The starting design was a 64-residue helical minibinder set against a PqqD family protein from Micrococcaceae.

Target sequence: MDKWYRPSGIAFELCEEAVYVLDLRDLQGDLRPRALQGPAAAIWLTLGTVDSPCPELDLVKSVAEEYGMELHEIEGPALDFLRDLESAGLAERMHA

Starting design: RRRREELKLEALREEVVERLFRSGGVEPLSNFGALSESVEEVIARLVSSPNFQEVLRAILERQQ

The two are predicted to dock like this:
């Protein structure tokens, strides 16, 4: 079962209905904040840490409860967002 | 010793803050609608957060 966590080195700030994230791990790169809105923000905020990564099922359940949705309605989209975050370097997974 | 570390941290912070305002952009990662804050407000909130300061400090410690 995959577990997910926020990598260290990413600054973020929760504003009204968006989370703004800034990857400071590559200071030689393009320093532009990214905006996560709606369910994507909820997913990112529910990620664990490297020392306490969040099981994928628990993450999906937590987001489903927050938005009043059933697991089958949100599971696909939630996994797609997790993969998008992983591709952007904003989430990492840990396999057992 | 401690003063030198704080001066390095402050210099790095100033450089990063200046680059953020100079670039002037925020990229939406999820297409859920228009951003609610201006780019300047977003950058100001990010650089003022304790999280931002902690991340910069950790980067300096790793680079020494």
């Amino acid at each position: 079962m995959d577990k997910w966590y926020r990598p260290s080195g990413i600054a973020f700030e929760l504003c009204e209905e968006a989370v703004y994230v800034l990857d400071l791990r590559d200071l030689q790169g393009d320093l532009r904040p990214r905006a996560l809105q709606g369910p994507a923000a909820a997913i990112w905020l529910t990620l664990g840490t490297v020392d306490s990564p969040c099981p994928e099922l628990d993450l999906v359940k937590s987001v489903a409860e927050e938005y009043g949705m059933e697991l089958h309605e949100i599971e696909g989209p939630a996994l797609d967002f997790l993969r998008d975050l992983e591709s952007a370097g904003l989430a990492e997974r840990m396999h057992a | 010793r401690r003063r030198r570390e704080e001066l390095k941290l402050e210099a790095l912070r100033e450089e990063v803050v200046e680059r953020l305002f100079r670039s002037g952009g925020v990229e939406p990662l999820s297409n859920f609608g228009a951003l609610s804050e201006s780019v300047e407000e977003v950058i100001a909130r990010l650089v003022s957060s304790p999280n931002f300061q902690e991340v910069l400090r950790a980067i300096l410690e790793r680079q020494q």

The structures and the changes in binding described here all came from prediction, and none was measured.

The binder's first helix lay along the target's loop from L27 to P33. A long binder loop followed, with E27 and L29 making backbone hydrogen bonds to the target's P33 and A35. The second helix crossed the target's sheet around F12 and Y20, and the third covered the target's G9, A11 and L24.

## Round 1: S36→K and N51→S

The binder's loop residue S36 had no steady contact, while N51, in the third helix, rested against the target's F12 and hydrogen-bonded to its backbone. The pair was predicted to be helpful and became the reference, the running best for later comparisons. S51 kept those contacts and added the target's A11, and the binder's S49 and F52 reached the target's E13 and L22. Since K36 found no steady partner, a closer fit around the smaller serine is plausible, though the changes were not separated.

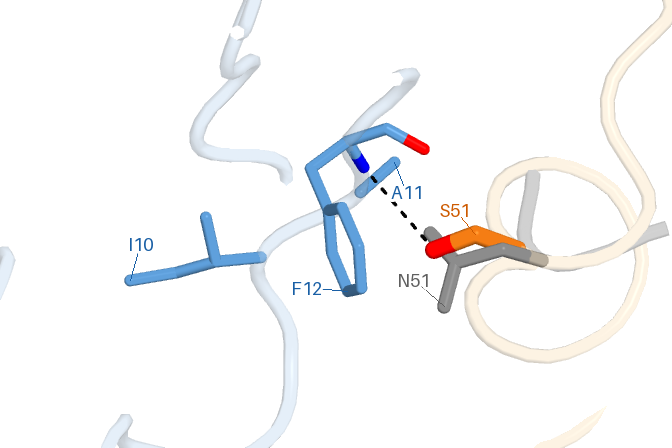
N51→S beside the target's I10, A11 and F12, with the old side chain gray, the new one orange and target residues blue. Each close-up shows one of several predicted models, with close polar atoms joined by dashes; the text follows the consensus of the predictions, so the two can differ.

## Round 2: V55→I

In the third helix, V55 sat against the target's G9, A11 and L24. Isoleucine was predicted to be harmless but no improvement, so valine stayed. I55 also reached the target's I10, suggesting room for an extra carbon but little to gain from it.

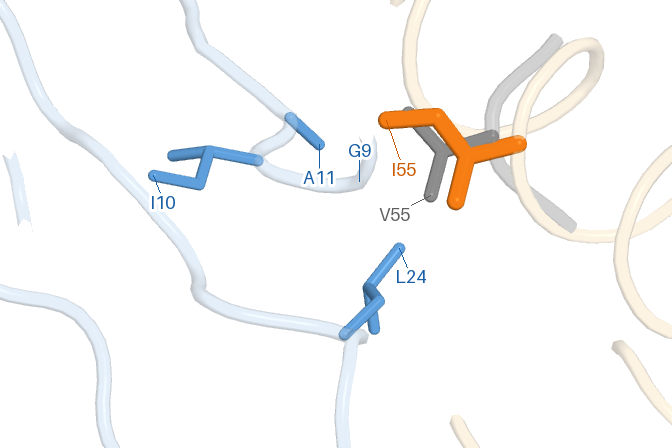
V55→I with the target's G9, I10, A11 and L24.

## Round 3: I43→K and L46→R

Both changes fell in the second helix, where I43 grazed the target's P33 and L46 nestled among its F12, Y20, L22 and P33. The variant was predicted to bind far worse and was dropped. It could not be placed reliably on the target. Burying a charged arginine among hydrophobic side chains seems the likelier problem, although the lysine may have contributed.

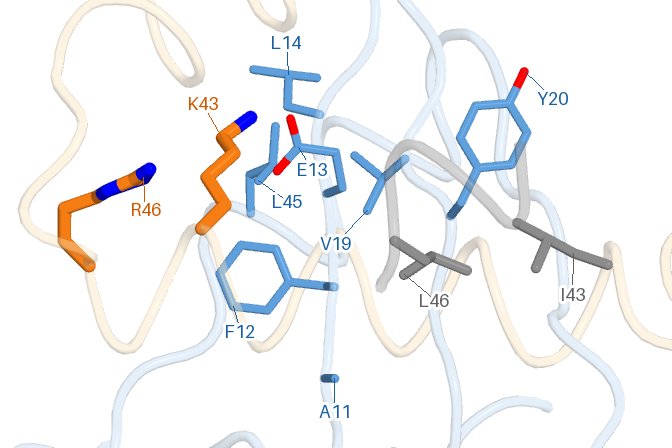
L46→R and I43→K, laid onto the earlier design's pose, near the target's F12, E13 and Y20.

## Round 4: P28→D

P28, in the binder's long loop, only brushed the target's A35. Aspartate came out ahead in the prediction and entered the reference. D28 hydrogen-bonded to the target's Q37, while the binder's S30 settled against the target's L36 and Q37. The carboxylate supplied an acceptor that proline's ring lacks, and removing the ring may also have let the loop lie closer.

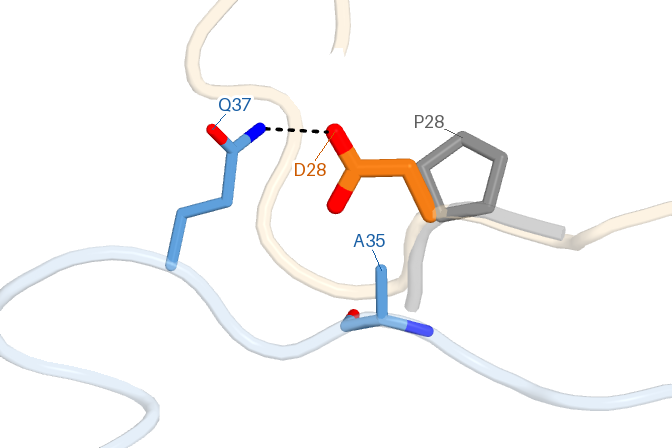
P28→D beside the target's A35 and Q37.

## Round 5: L29→M and V42→I

L29 paired its backbone with the target's A35 and leaned on its R34 and L36; V42, in the second helix, touched the target's Y20. Together the changes were predicted to boost binding, and both were kept. M29 retained the old contacts and extended to F81, D84, L85 and A88 on a target helix, while I42 stayed on the same tyrosine. Methionine's longer, flexible chain offers the more obvious explanation, but neither change was tried alone.

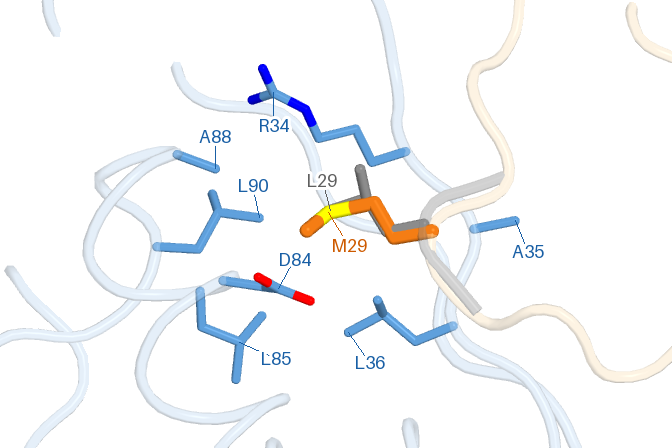
L29→M among the target's R34, L36, D84, L85 and A88.

## Round 6: L20→F and E27→Q

L20, in the first helix, fitted against the target's L22, L31 and P33. The binder's E27 formed a salt bridge with the target's R34 alongside its backbone bonds. This pair came out far behind in the prediction and was discarded. F20 touched only P33, and Q27 kept the backbone pairing but traded the salt bridge for a hydrogen bond. A ring that fitted poorly, the lost charge, or both could have been responsible.

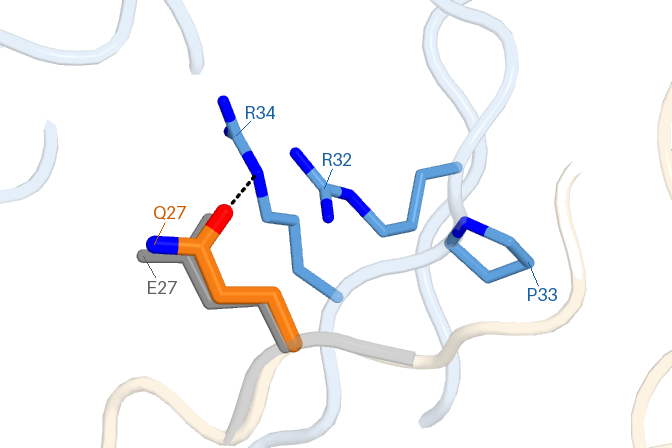
E27→Q with the target's R32, P33 and R34.

## Round 7: E27→D and E37→L

The binder's E27, partner of the target's R34, was changed along with loop residue E37, which lay against the target's Y20 and hydrogen-bonded to it. The changes were predicted to be tolerated without gain, and the reference stood. D27 bridged to the target's R32 instead, and L37 exchanged the hydrogen bond for nonpolar contact with the target's C15 and Y20. Either acid apparently could find an arginine here.

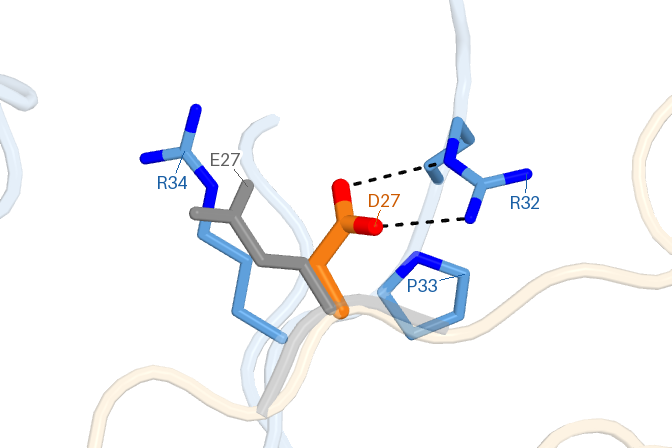
E27→D with the target's R32, P33 and R34.

## Round 8: K36→S and F52→W

K36 skimmed the target's E17, and F52, in the third helix, covered the target's A11, L22 and L24. The combination was predicted to be severely damaging and was set aside. S36 had no steady partner, and both W52 and the binder's S51 lost touch with A11. The larger indole may have levered the helix off the sheet, though undoing the lysine from round 1 could also have mattered.

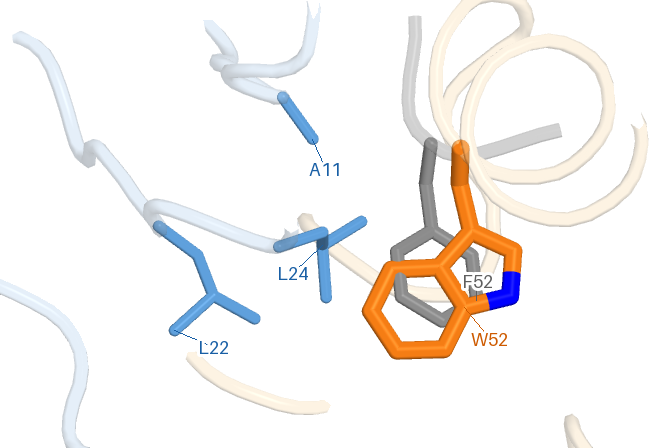
F52→W against the target's A11, L22 and L24.

## Round 9: K36→Y and L46→H

The lightly engaged K36 was replaced together with L46, now surrounded by the target's F12, Y20, V21, L22 and P33. Binding was predicted to diminish sharply, so neither change was kept. No dependable bound arrangement emerged. Histidine's polar ring was probably a poor substitute for leucine in this greasy patch, but the tyrosine's share remained unknown.

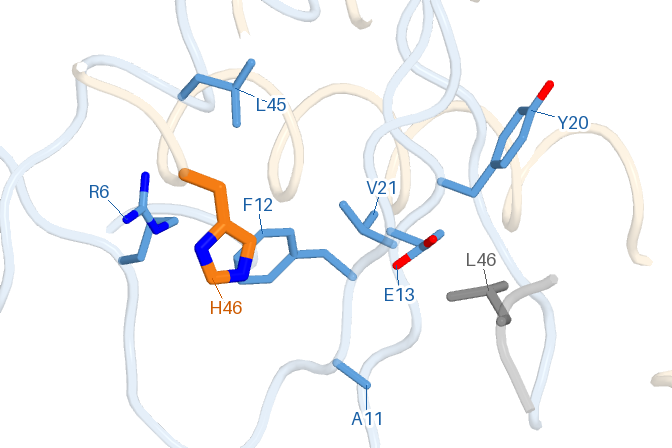
L46→H, laid onto the earlier design's pose, near the target's F12, Y20 and V21.

## Round 10: R19→L and V26→I

From the first helix, R19 hydrogen-bonded to the backbone of the target's L27 and G29 and lay against its L31. V26, in the long loop, touched the target's P33 and R34. The variant was predicted to bind worse and went no further. L19 kept only L31, and I26 only P33. Leucine's side chain cannot donate hydrogen bonds, so the hold on the target's loop probably loosened; the bulkier isoleucine may have added to the cost.

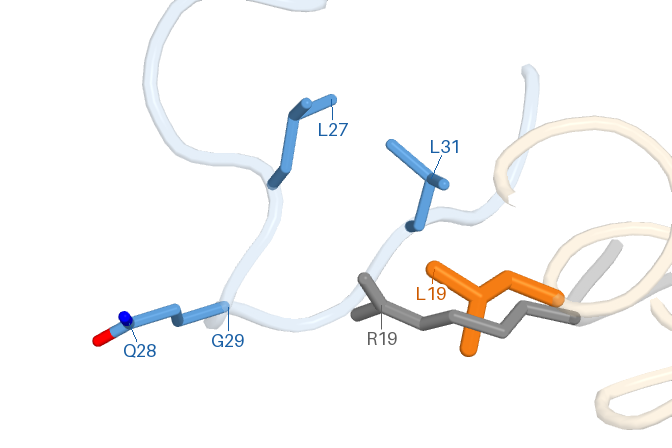
R19→L beside the target's L27, Q28, G29 and L31.

## Round 11: L46→Y and V55→W

Aromatic residues replaced L46, in the hydrophobic patch around the target's F12 and Y20, and V55, over the target's G9, A11 and L24. They were predicted to be very harmful and were rejected. The binder's position became uncertain, and either ring could have crowded the interface. Arginine, histidine and tyrosine at binder position 46 are all bulkier and more polar than leucine, a suggestive pattern, though each came with a second change.

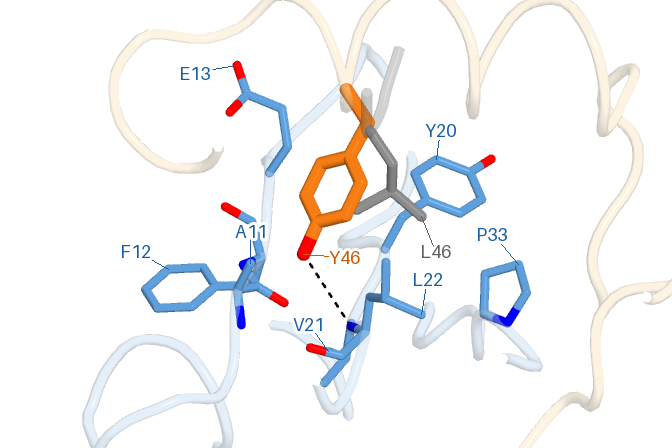
L46→Y among the target's F12, Y20, L22 and P33.

## Round 12: M29→V and S30→F

M29 reached the target helix carrying L85 and A88, while its neighbour S30 touched the target's L36 and Q37 and hydrogen-bonded to the latter's backbone. The pair came out behind in the prediction, leaving the reference unchanged. V29 fell short of the helix. F30 took over part of that surface, including the target's F81, D84 and L85, but gave up the hydrogen bond. The ring apparently did not repay what methionine and serine had provided.

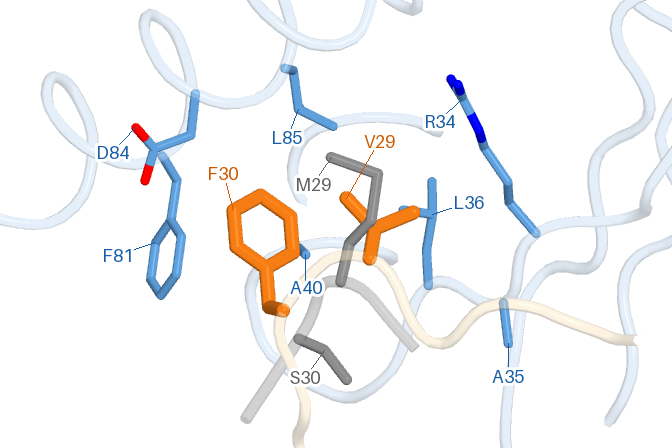
M29→V and S30→F with the target's L36, A40, F81, D84 and L85.

## Round 13: V26→G and V55→I

V26 rested on the target's P33 and R34, and V55 on its G9, A11 and L24. This variant was predicted to bind much worse and was not retained. It had no trustworthy placement. Because V55→I alone had been neutral on an earlier reference, glycine was the likely cause: it removes a hydrophobic side chain and adds flexibility just before the loop's backbone pairing.

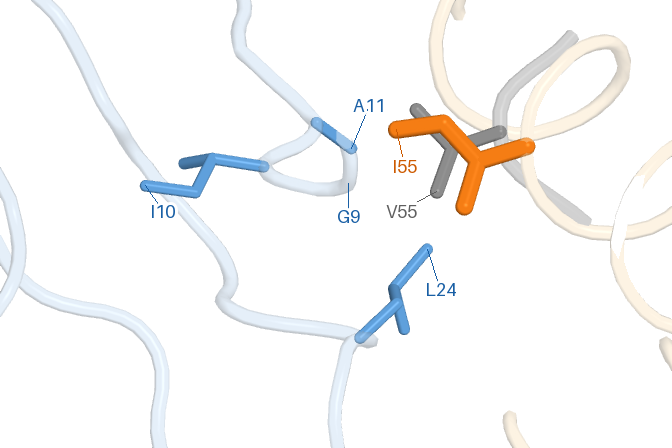
V55→I near the target's G9, I10, A11 and L24.

## Round 14: A34→L and V55→L

The binder's loop residue A34 made glancing contact with the target's Q37, and V55 still sat over the target's G9, A11 and L24. The leucines were predicted to be harmful and were dropped. L34 remained marginal and L55 added the target's I10, while the binder's L35 slipped off Q37. These small shifts do not clearly explain the result.

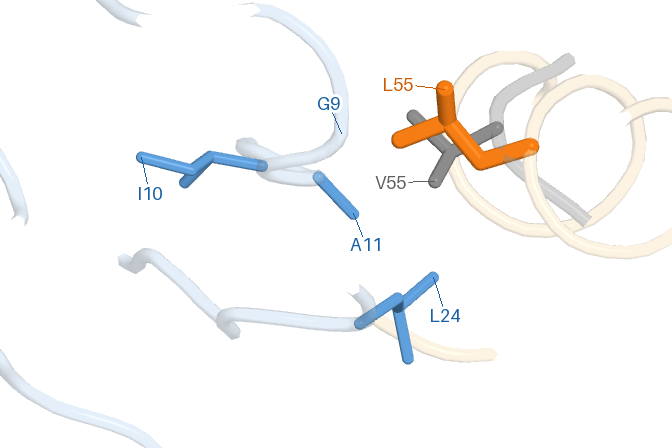
V55→L with the target's G9, I10, A11 and L24.

## Round 15: D28→N and R45→H

D28 hydrogen-bonded to the target's Q37, and R45, in the second helix, lay across the target's C15 and Y20. The variant came out about level in the prediction and was not adopted. H45 kept the same partners, whereas N28 lost the hydrogen bond. That bond therefore seemed dispensable, unless histidine compensated, and the gain in round 4 may have owed something to removing proline.

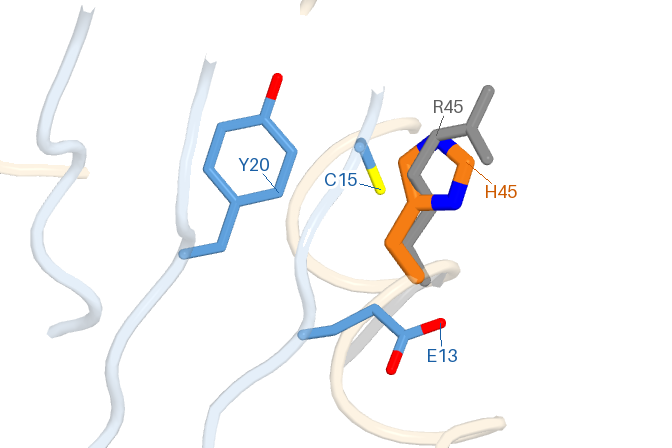
R45→H near the target's E13, C15 and Y20.

## Round 16: R1→S and S23→K

The N-terminal R1 had no lasting contact, and S23, in the first helix, just reached the target's L31. The changes were predicted to be advantageous and gave a new reference. S1 stayed clear of the target, while K23 formed a salt bridge with the target's D30. Lysine's length and charge suit that acidic loop residue, making it the probable, though not isolated, source of the gain.

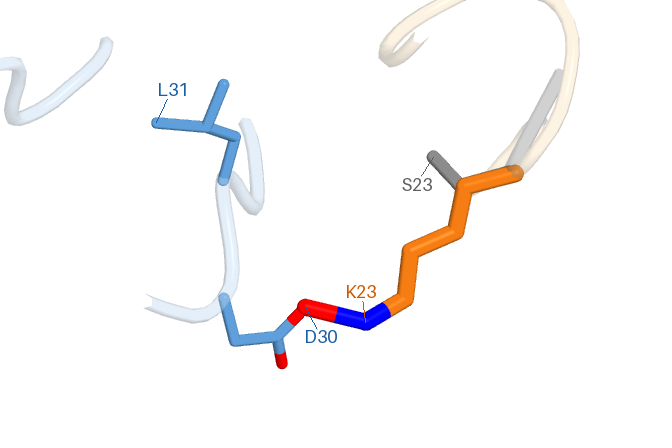
S23→K beside the target's D30 and L31.

## Round 17: K8→G and E37→K

K8, in the first helix, had no regular partner, while E37 hydrogen-bonded to the target's Y20. The pair was predicted to diminish binding and was left out. G8 made no steady contact, and K37 lay against the target's C15 and Y20 without the hydrogen bond. Leucine had lost that bond with no net penalty in round 7, so the positive charge, or glycine weakening the helix, seems a better explanation.

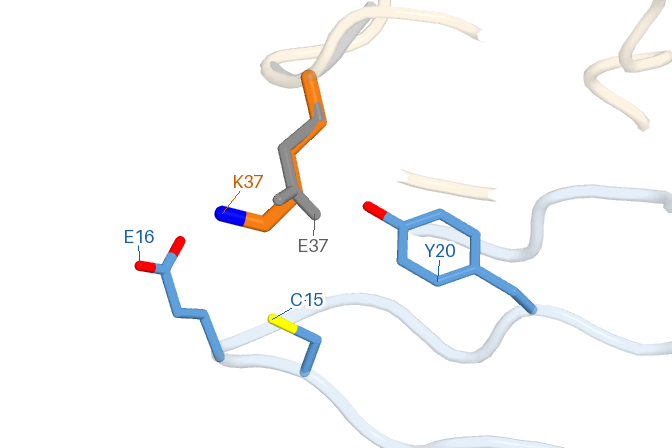
E37→K near the target's C15, E16 and Y20.

The best design was the round 16 reference, carrying R1→S, S23→K, P28→D, L29→M, S36→K, V42→I and N51→S. It was predicted to bind far better than the start, with a confidently modelled interface.

Final design: SRRREELKLEALREEVVERLFRKGGVEDMSNFGALKESVEEIIARLVSSPSFQEVLRAILERQQ

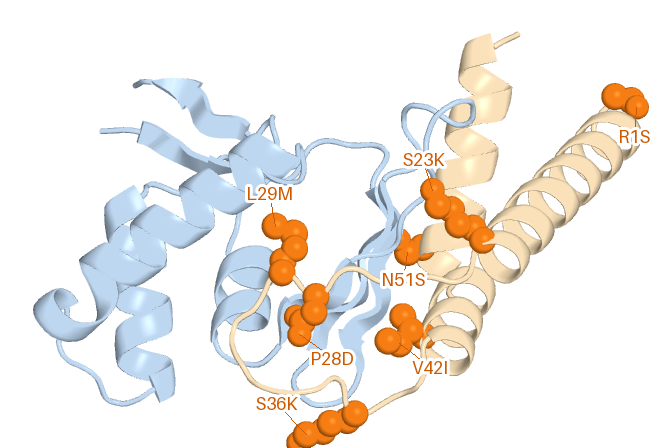
The final complex, with the target pale blue, the binder pale orange and side chains that differ from the start as orange spheres.

For this target, the predictions favored a hydrophobic centre of closely matched size: binder L46 and L20 around the target's L22 and P33, with F52 and valine or isoleucine at 55 over the target's A11 and L24, and a small serine at 51. In the binder's loop they favored valine at 26, backbone pairing through 27 and 29, an acid at 27 facing the target's R32 and R34, aspartate or asparagine at 28, and a methionine at 29 long enough to reach the target's L85 and A88. At the rim they favored binder R19 on the target's loop backbone and K23 opposite the target's D30.

Most changes were tested in pairs, so the warnings are inferences. The predictions argued against charged, polar or bulky replacements at binder position 46, larger rings at 20, 52 and 55, glycine at 26, and giving up the charge at 27 or the hydrogen-bonding side chains at 19 and 30.